The target is the bacterial addiction module toxin RelE.

Target sequence: MPKIPVVFYRESDGTAPVLDWLDALPAKAQDKCRIKIERLYELGHELRRPEADLLRDGIYELRIGLQGMNYRILYFFHGRTAAVLAHGLVKERVVPSREIELALTRKRRFEQDPERHTYEET

Starting nanobody, numbered sequentially rather than by an antibody scheme: QVQLQESGGGLVQPGGSLRLSCAASGFDNRFENMSWVRQAPGEGREWVSGIRLGSGRIDYADSVKGRFTIARDNVKNTLYLLMDSLKSDDTAVYYCAKSFRFRGSTALGDFDSWGQGTQVTVSS

Predicted complex (target, then binder):
């Protein structure tokens, strides 16, 4: 499969939740997330366990483990044109349903107006 | 493995020109920044110019605007610094450096890879 662009979801006010979350992580965790995001770009829909898994309703989790921490980036596909990073969290046991619901809300907003909800670097 | 190697430094008279090159390999990521950073004798490192690989956005330090031009050859993966109207206070070792950031701003502490440097001497 061709590489798939990876984009960051943004809110109507222009804030990018996953970028804000990444900025708050320690440097080594940011670097590990970069490596996994690059894997998603390279493999797209072919990225599978153990690096990614389907949660539900088209929301996937990207798995980043570092020093006992279980980072997750929730994402969804917009057709075959993009993988959209919607939500970041630290998982303790399971991804709580409220986190998946937040990603689903962002997916619905994105699908209604992709350009408005795509982070653009200025 | 990231490799950065500078060339093109030398001795030049004030008002002269030089072109620096940085051969780069081992990375291909839209979140990377490539920069020129210089260090004059007895001084700290000073960021000179940079390019964001994903967007192509270019920035210059105020001290070099209008005199220096950064450019990149994507095919050869080579970064250039075209220096015109050189002054004696441009004398420094010039480093090529790479940083990673999800968002575009780069501080000197953010560089994770450095070349060996190339000496530029502007002498009357």
């Amino acid at each position: 499969m061709p590489k798939i662009p990876v984009v960051f979801y943004r809110e109507s006010d222009g804030t990018a939740p996953v970028l804000d979350w990444l900025d708050a992580l320690p440097a080594k965790a940011q670097d590990k997330c970069r490596i996994k995001i690059e894997r998603l770009y390279e493999l797209g829909h072919e990225l599978r366990r153990p690096e990614a898994d389907l949660l539900r309703d088209g929301i996937y989790e990207l798995r980043i483990g570092l020093q006992g921490m279980n980072y997750r980036i929730l994402y969804f596909f917009h057709g075959r044109t993009a993988a959209v990073l919607a939500h970041g969290l630290v998982k303790e046991r399971v991804v709580p349903s409220r986190e998946i619901e937040l990603a689903l809300t962002r997916k619905r907003r994105f699908e209604q107006d992709p350009e408005r909800h795509t982070y653009e670097e200025t | 493995q990231v490799q950065l190697q500078e060339s093109g430094g030398g001795l030049v008279q004030p008002g002269g020109s030089l072109r620096l090159s940085c051969a780069a390999s081992g990375f291909d990521n839209r979140f990377e920044n490539m920069s020129w950073v210089r260090q004059a004798p007895g001084e700290g490192r000073e960021w000179v110019s940079g390019i964001r690989l994903g967007s192509g956005r270019i920035d210059y330090a105020d001290s070099v605007k209008g005199r220096f031009t950064i450019a990149r050859d994507n095919v050869k993966n080579t970064l250039y610094l075209l220096m015109d109207s050189l002054k004696s206070d441009d004398t420094a070792v010039y480093y090529c450096a790479k940083s990673f950031r999800f968002r575009g701003s780069t501080a000197l502490g953010d560089f994770d890879s450095w070349g060996q440097g190339t000496q530029v001497t502007v002498s009357s």

All structures and binding effects described here were computed, not measured.

## Variant 1: N29I/R103D/G104F

Swapped into the starting design, N29I/R103D/G104F severely impaired predicted binding. The binder's Arg103, in CDR3, had formed salt bridges with RelE's Asp20 and Asp23, rested against Leu19 and Tyr119, and hydrogen-bonded to the Leu19 backbone. In CDR1, Asn29 had hydrogen-bonded to the target's Glu38, while Gly104 in CDR3 only grazed its Glu121. The variant could not be placed reliably on RelE, and no single substitution could be blamed from this result.

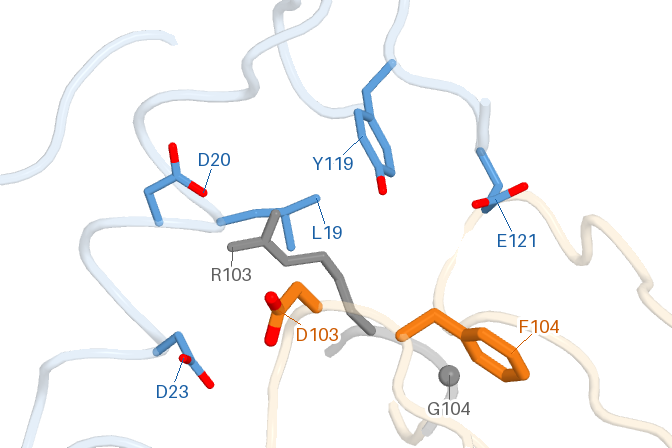
R103D and G104F near RelE's Leu19, Asp20, Asp23 and Glu121, with old side chains in gray, new ones in orange and target residues in blue. Here and below, any dashes link polar atoms that lie close in one sampled model; the text goes by what most predictions agree on, which may be fewer bonds.

## Variant 2: R103D

R103D alone probably made a far worse binder than the starting design, again with no dependable model of the complex. The substitution put a short, negative side chain where a long, positive one had paired with RelE's Asp20 and Asp23. Trading attraction for repulsion is the likely explanation.

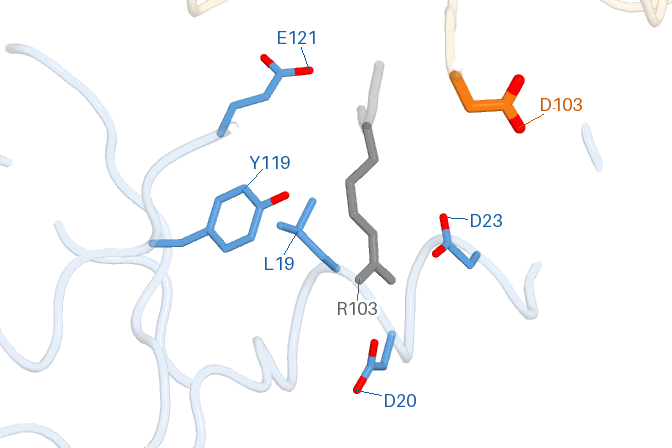
R103D laid onto the earlier design's pose, beside RelE's Leu19, Asp20, Asp23 and Tyr119.

## Variant 3: F102M

The F102M variant's predicted affinity for RelE fell sharply. Phe102, in CDR3, had nestled among the target's Phe8, Leu19, Leu22, Gln30, Cys33, Arg34 and Ile37, but with methionine no convincing binding mode emerged. Methionine is hydrophobic too, so this largely nonpolar pocket may need the breadth and rigidity of a ring.

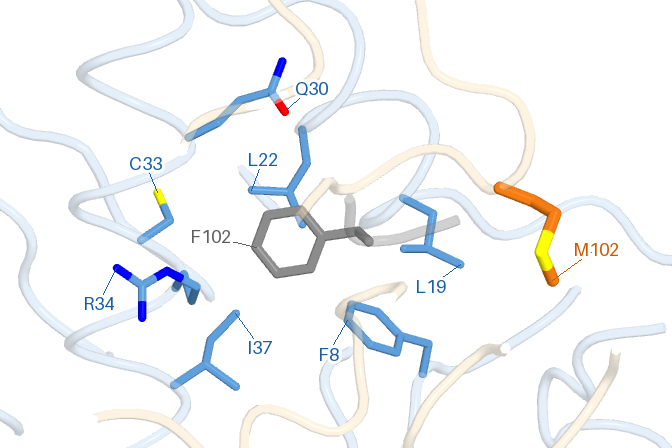
F102M laid onto the earlier design's pose, among RelE's Phe8, Leu19, Leu22, Gln30, Cys33, Arg34 and Ile37.

## Variant 4: R30Y/R52K/R103W

Against the starting design, R30Y/R52K/R103W likely lost heavily on binding. The binder's Arg30 had only brushed RelE's Val6, but Arg52 in CDR2 had formed a salt bridge with the target's Glu121. The new complex was too uncertain to interpret. Tryptophan cannot replace the salt bridges of the binder's Arg103, which could explain the loss, although the other substitutions may have contributed.

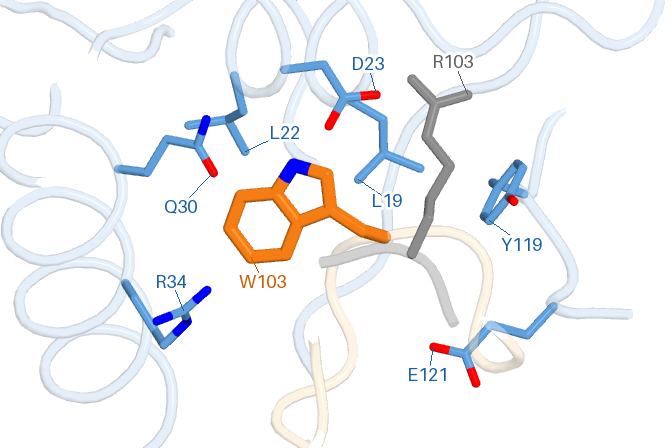
R103W with RelE's Leu19, Leu22, Asp23 and Tyr119 among the surrounding residues.

## Variant 5: F100E

Following F100E, the complex was predicted to be much less stable. Phe100, in CDR3, had lain against RelE's Arg34. A glutamate might seem a natural partner for that arginine, yet the variant had no trustworthy docked position. This suggests that the ring's packing surface was worth more than a possible charge pair.

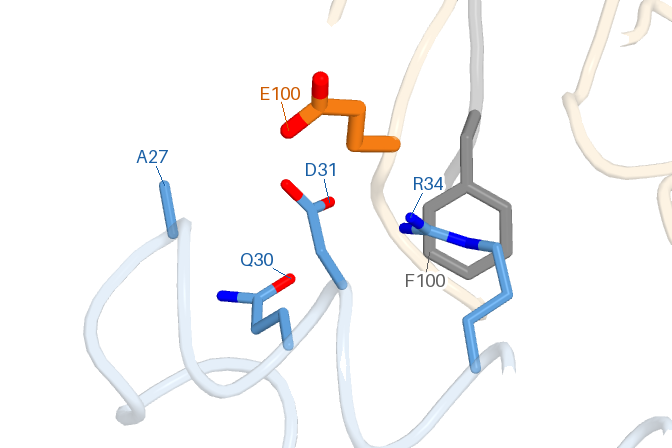
F100E beside RelE's Ala27, Gln30, Asp31 and Arg34.

## Variant 6: D28T

Introduced into the starting design, D28T greatly boosted predicted binding. Neither aspartate nor threonine at this CDR1 position touched RelE consistently, and the differences appeared elsewhere. The binder's Ser55 gained a hydrogen bond to the target's Glu121. Its Phe100 switched from packing against RelE's Arg34 to packing against Ala27, and now hydrogen-bonded to Arg34 through its own backbone.

Removing a negative charge from a loop near the target's Glu38 may have let the nanobody settle better, though the contacts do not establish that. This variant became the working design.

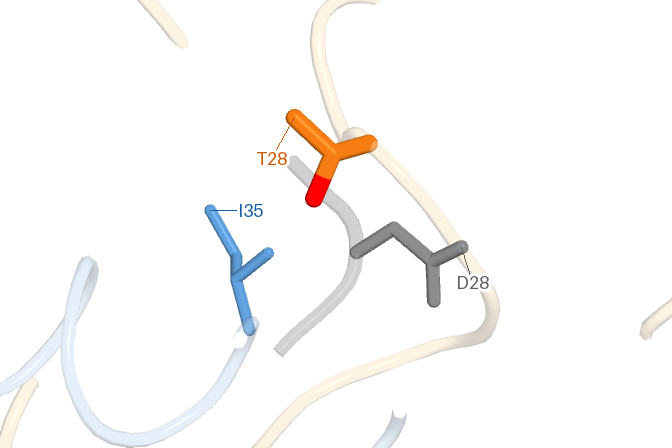
D28T near RelE's Ile35, with the old binder laid onto the new pose.

## Variant 7: R103S

R103S probably made the working design a far worse binder. Serine could still hydrogen-bond to RelE's Asp23, but the salt bridges to Asp20 and Asp23 and the packing against Leu19 were gone. The binder's Phe100 also lost contact with the target's Gln30. Since even a neutral replacement was costly, arginine's charge and reach appear valuable in themselves.

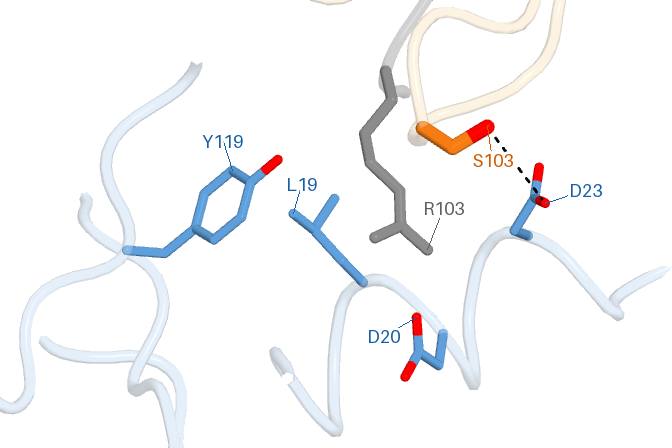
R103S beside RelE's Leu19, Asp20, Asp23 and Tyr119.

## Variant 8: N29I

Compared with the working design, N29I likely lost on binding. The binder's Asn29 had leaned on RelE's Glu38, whereas isoleucine found no lasting partner. Nearby in CDR1, Phe31 picked up packing against the target's Glu38 and Tyr41, but in this sequence that apparently did not make up the difference.

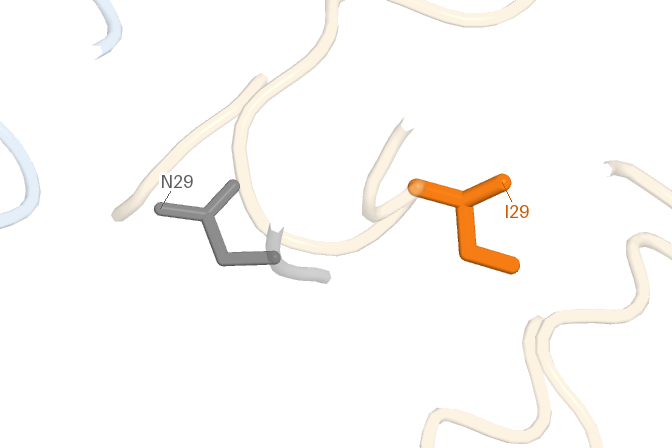
N29I with the old binder laid onto the new pose and no target residue close enough to be drawn.

## Variant 9: E32V/I58T/G104F

After E32V/I58T/G104F, the modelled complex was less stable. The binder's Val32 gave up the faint contact that Glu32 had with RelE's Arg34, position 58 stayed out of the interface, and Phe104 only skimmed the target's Glu121.

Elsewhere, the binder's Ser55 lost its hydrogen bond, and Phe100 moved off RelE's Ala27 and Gln30 and back against Arg34. This partial reversal of the changes seen with D28T may explain the decline, but it cannot be assigned to one substitution.

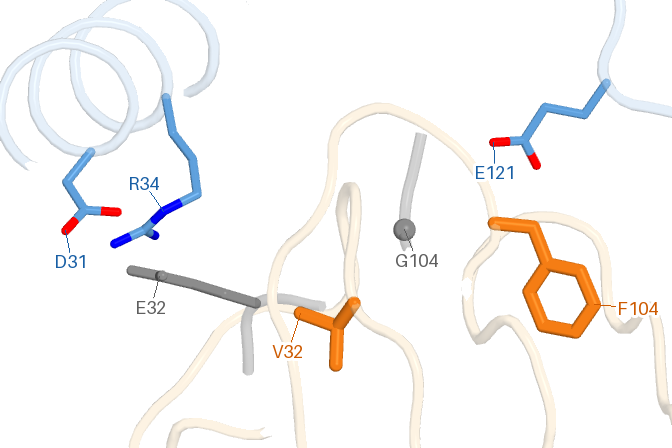
E32V and G104F with RelE's Asp31, Arg34 and Glu121.

## Variant 10: R30K

Placed in the working design, R30K badly impaired predicted binding. Arg30 in CDR1 had been resting against RelE's Glu38, and the lysine variant yielded no reliable complex. Both side chains are positive, so charge alone seems insufficient here. Arginine's broad, flat guanidinium group may support the contact or the loop's shape in a way that lysine cannot.

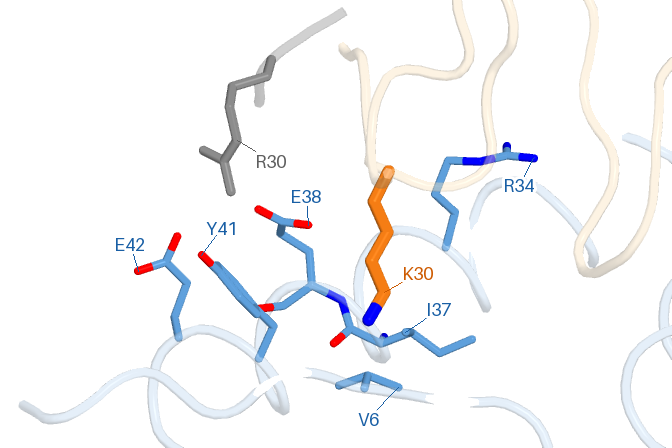
R30K laid onto the earlier design's pose, near RelE's Val6, Glu38, Tyr41 and Glu42.

## Variant 11: N29I/L53P/S55G

N29I/L53P/S55G probably gave a worse binder than the working design. Glycine removed the hydrogen bond from the binder's Ser55 to RelE's Glu121, and Ile29 again lacked asparagine's contact with the target's Glu38. Binder position 53 had no steady contact before or after.

The binder's Phe31 gained packing against Glu38, and its Arg101 backbone hydrogen-bonded to the target's Arg34. However, its Glu32 now sat close to RelE's Glu38, and repulsion between the two may have added to the cost.

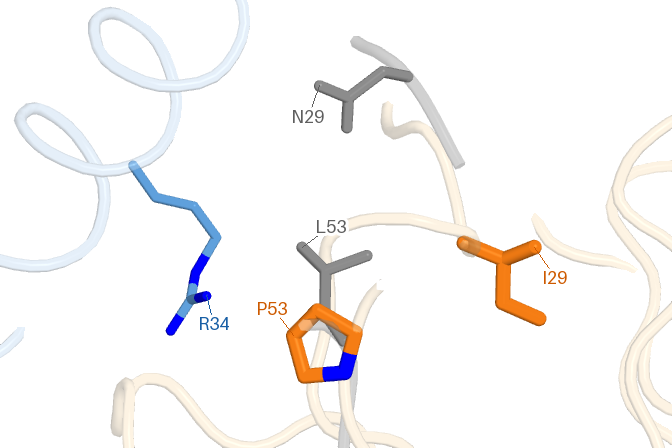
N29I and L53P with RelE's Arg34, the old binder laid onto the new pose.

## Variant 12: N29I/E32V/I58T

The N29I/E32V/I58T variant's computed affinity for RelE increased. The new side chains did little directly: Ile29 and Thr58 made no persistent contact, and Val32, like the glutamate before it, only grazed the target's Arg34. Although the contact from the binder's Asn29 was lost, Thr28 now packed against RelE's Glu38, and Phe31 against both Glu38 and Tyr41.

Each substitution had already appeared in a losing variant, so context mattered. One reading is that Ile29 encouraged Phe31 to engage while Val32 removed a negative charge that could approach the target's Glu38. All three joined D28T in the working design.

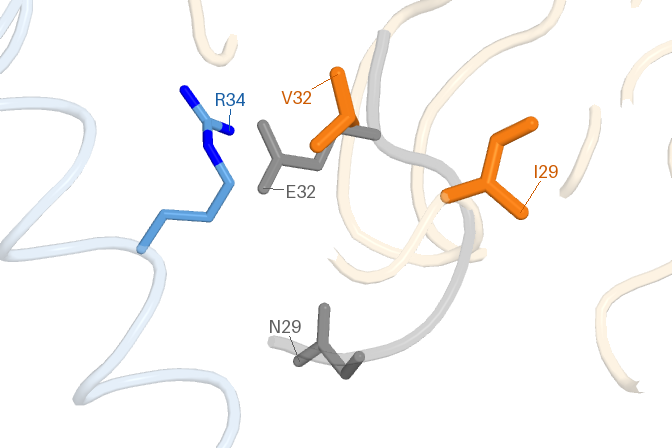
N29I and E32V with RelE's Arg34, the old binder laid onto the new pose.

## Variant 13: T28S/R101K/G104F

Against the new working design, T28S/R101K/G104F likely lost on binding. The binder's Thr28 had both hydrogen-bonded to and packed against RelE's Glu38, which serine hardly reached. Arg101 in CDR3 had held the target's Asp23 through a salt bridge and a hydrogen bond to its backbone, whereas lysine made only glancing contacts. Phe104 found no regular partner. The two conservative swaps thus loosened specific interactions, and either could account for the result.

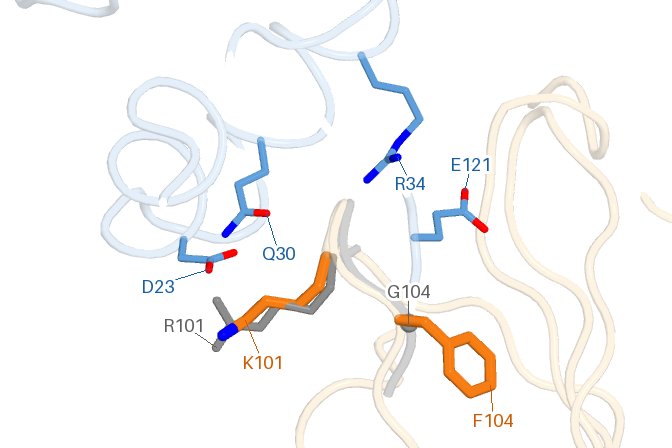
R101K and G104F with RelE's Asp23, Gln30, Arg34 and Glu121.

## Variant 14: R57H/F100V/G104Q

Following R57H/F100V/G104Q, the complex was expected to be far less stable. In CDR2, histidine lost the hydrogen bond that Arg57 had made to the backbone of RelE's Thr122. In CDR3, Val100 kept neither phenylalanine's packing against the target's Ala27 and Gln30 nor its backbone hydrogen bond to Arg34, and Gln104 made no stable contact.

The binder's Thr28 and Arg101 also lost hydrogen bonds, and its Phe102 slipped off RelE's Ile37. New packing by binder residues Phe31, Val32 and Leu53 apparently could not compensate.

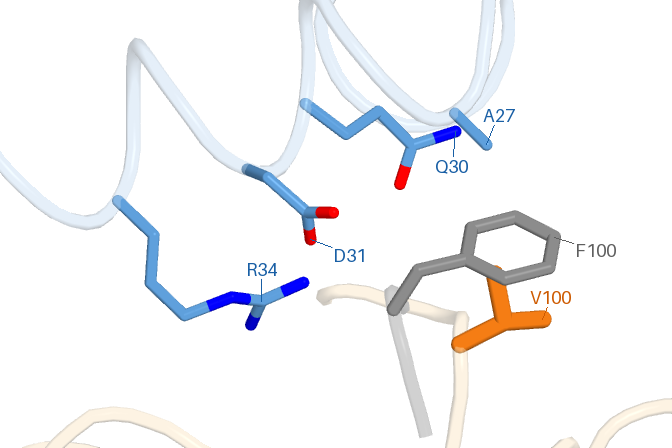
F100V beside RelE's Ala27, Gln30, Asp31 and Arg34.

## Variant 15: R52K/F100W/G104E

Swapped into the working design, R52K/F100W/G104E weakened predicted binding. Trp100 preserved phenylalanine's contacts, but Lys52 lost arginine's packing and salt bridge with RelE's Glu121, and Glu104 did not engage the target. The binder's Arg101 and Arg103 each lost an interaction with RelE's Asp23, while its Arg30 and Phe102 gained contacts elsewhere. A larger ring seems able to fit at position 100, though its own effect on binding was not isolated.

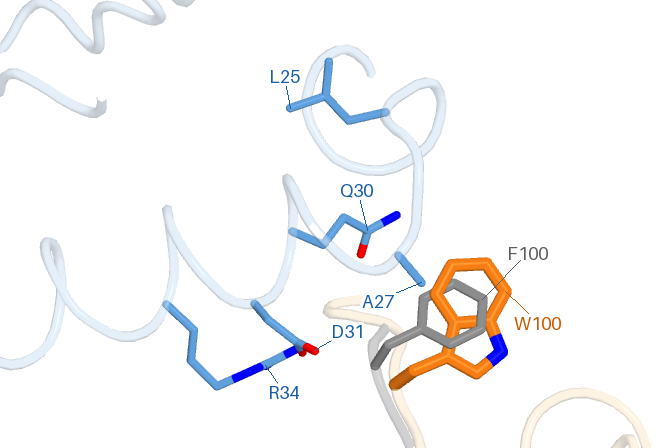
F100W beside RelE's Leu25, Ala27, Gln30, Asp31 and Arg34.

## Variant 16: F100K

F100K probably produced a much worse binder. Lysine only brushed RelE's Gln30 and Arg34, giving up the ring's packing and the backbone hydrogen bond. The disruption spread along CDR3: Lys98 lost its salt bridge to the target's Asp31, Arg101 its hydrogen bond to Asp23, and Phe102 its contact with Leu19. Some new packing appeared in CDR1 and CDR2. With both charges faring badly at position 100, an aromatic ring there may help seat the whole loop.

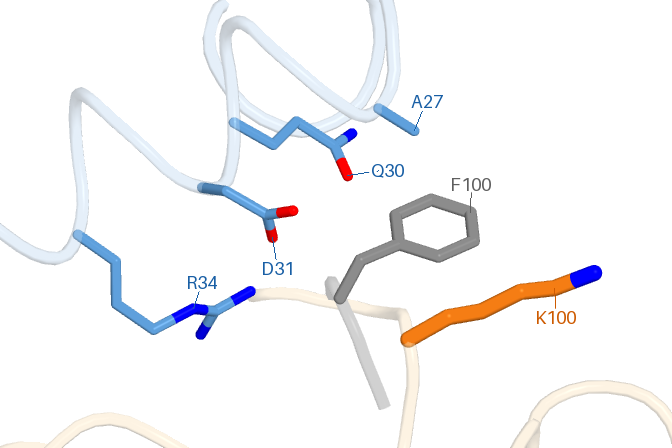
F100K beside RelE's Ala27, Gln30, Asp31 and Arg34.

## Variant 17: G104F

With G104F alone, predicted affinity for RelE increased, and the substitution was kept. Like glycine, Phe104 made no sustained contact with the target. The visible gain was a hydrogen bond from the binder's Arg52 to the backbone of RelE's Thr122. Replacing a flexible glycine might have steadied CDR3, but the contacts leave the cause open. The earlier losses involving G104F had all included other substitutions.

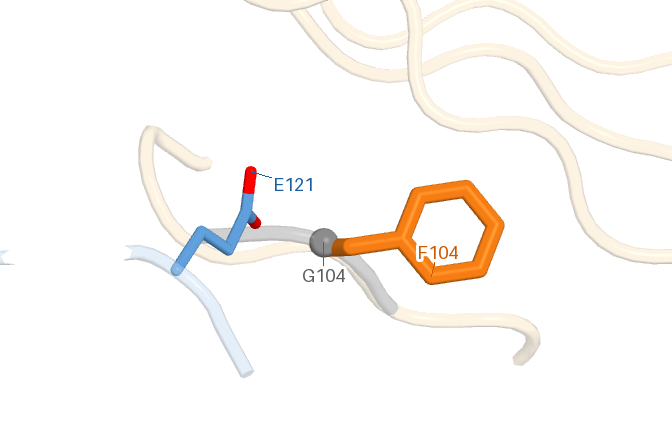
G104F with RelE's Glu121.

## The resulting design

The best design overall carried D28T/N29I/E32V/I58T/G104F. Its interface was modelled with confidence, and it was predicted to bind far better than the start.

Final sequence: QVQLQESGGGLVQPGGSLRLSCAASGFTIRFVNMSWVRQAPGEGREWVSGIRLGSGRTDYADSVKGRFTIARDNVKNTLYLLMDSLKSDDTAVYYCAKSFRFRFSTALGDFDSWGQGTQVTVSS

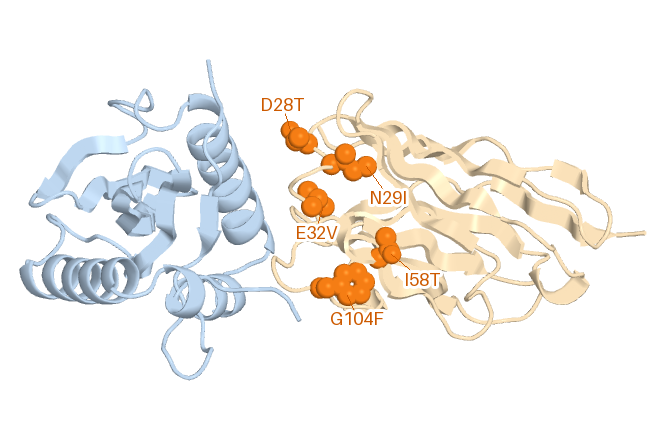
The whole final complex, with RelE in pale blue, the nanobody in pale orange and the side chains that differ from the start as orange spheres.

## What RelE wants from a binder

The predictions favor a CDR3 that combines aromatic packing with positive charge. Phe102 fills the pocket lined by RelE's Phe8, Leu19, Leu22 and Ile37, and Phe100 lays a ring against the target's helical Ala27 and Gln30. Around them, the binder's Arg103 pairs with RelE's Asp20 and Asp23, Arg101 holds the Asp23 backbone, and Lys98 pairs with Asp31.

In CDR2, they favor Arg52 and Arg57 for gripping the target's terminal Glu121 and Thr122. In CDR1, they favor keeping Arg30, with Thr28 against RelE's Glu38 and Phe31 across its Arg34, Glu38 and Tyr41. Positions with little direct contact also count: the binder's Phe104 helped as a single substitution, and Ile29, Val32 and Thr58 helped as a set.

The predictions argue against aspartate at binder position 28, a charge at 100, methionine at 102 and giving up arginine at 103. They also discourage treating lysine as a stand-in for arginine, since that swap was very costly alone at position 30 and lost salt bridges in the variants that carried it at 52 and 101.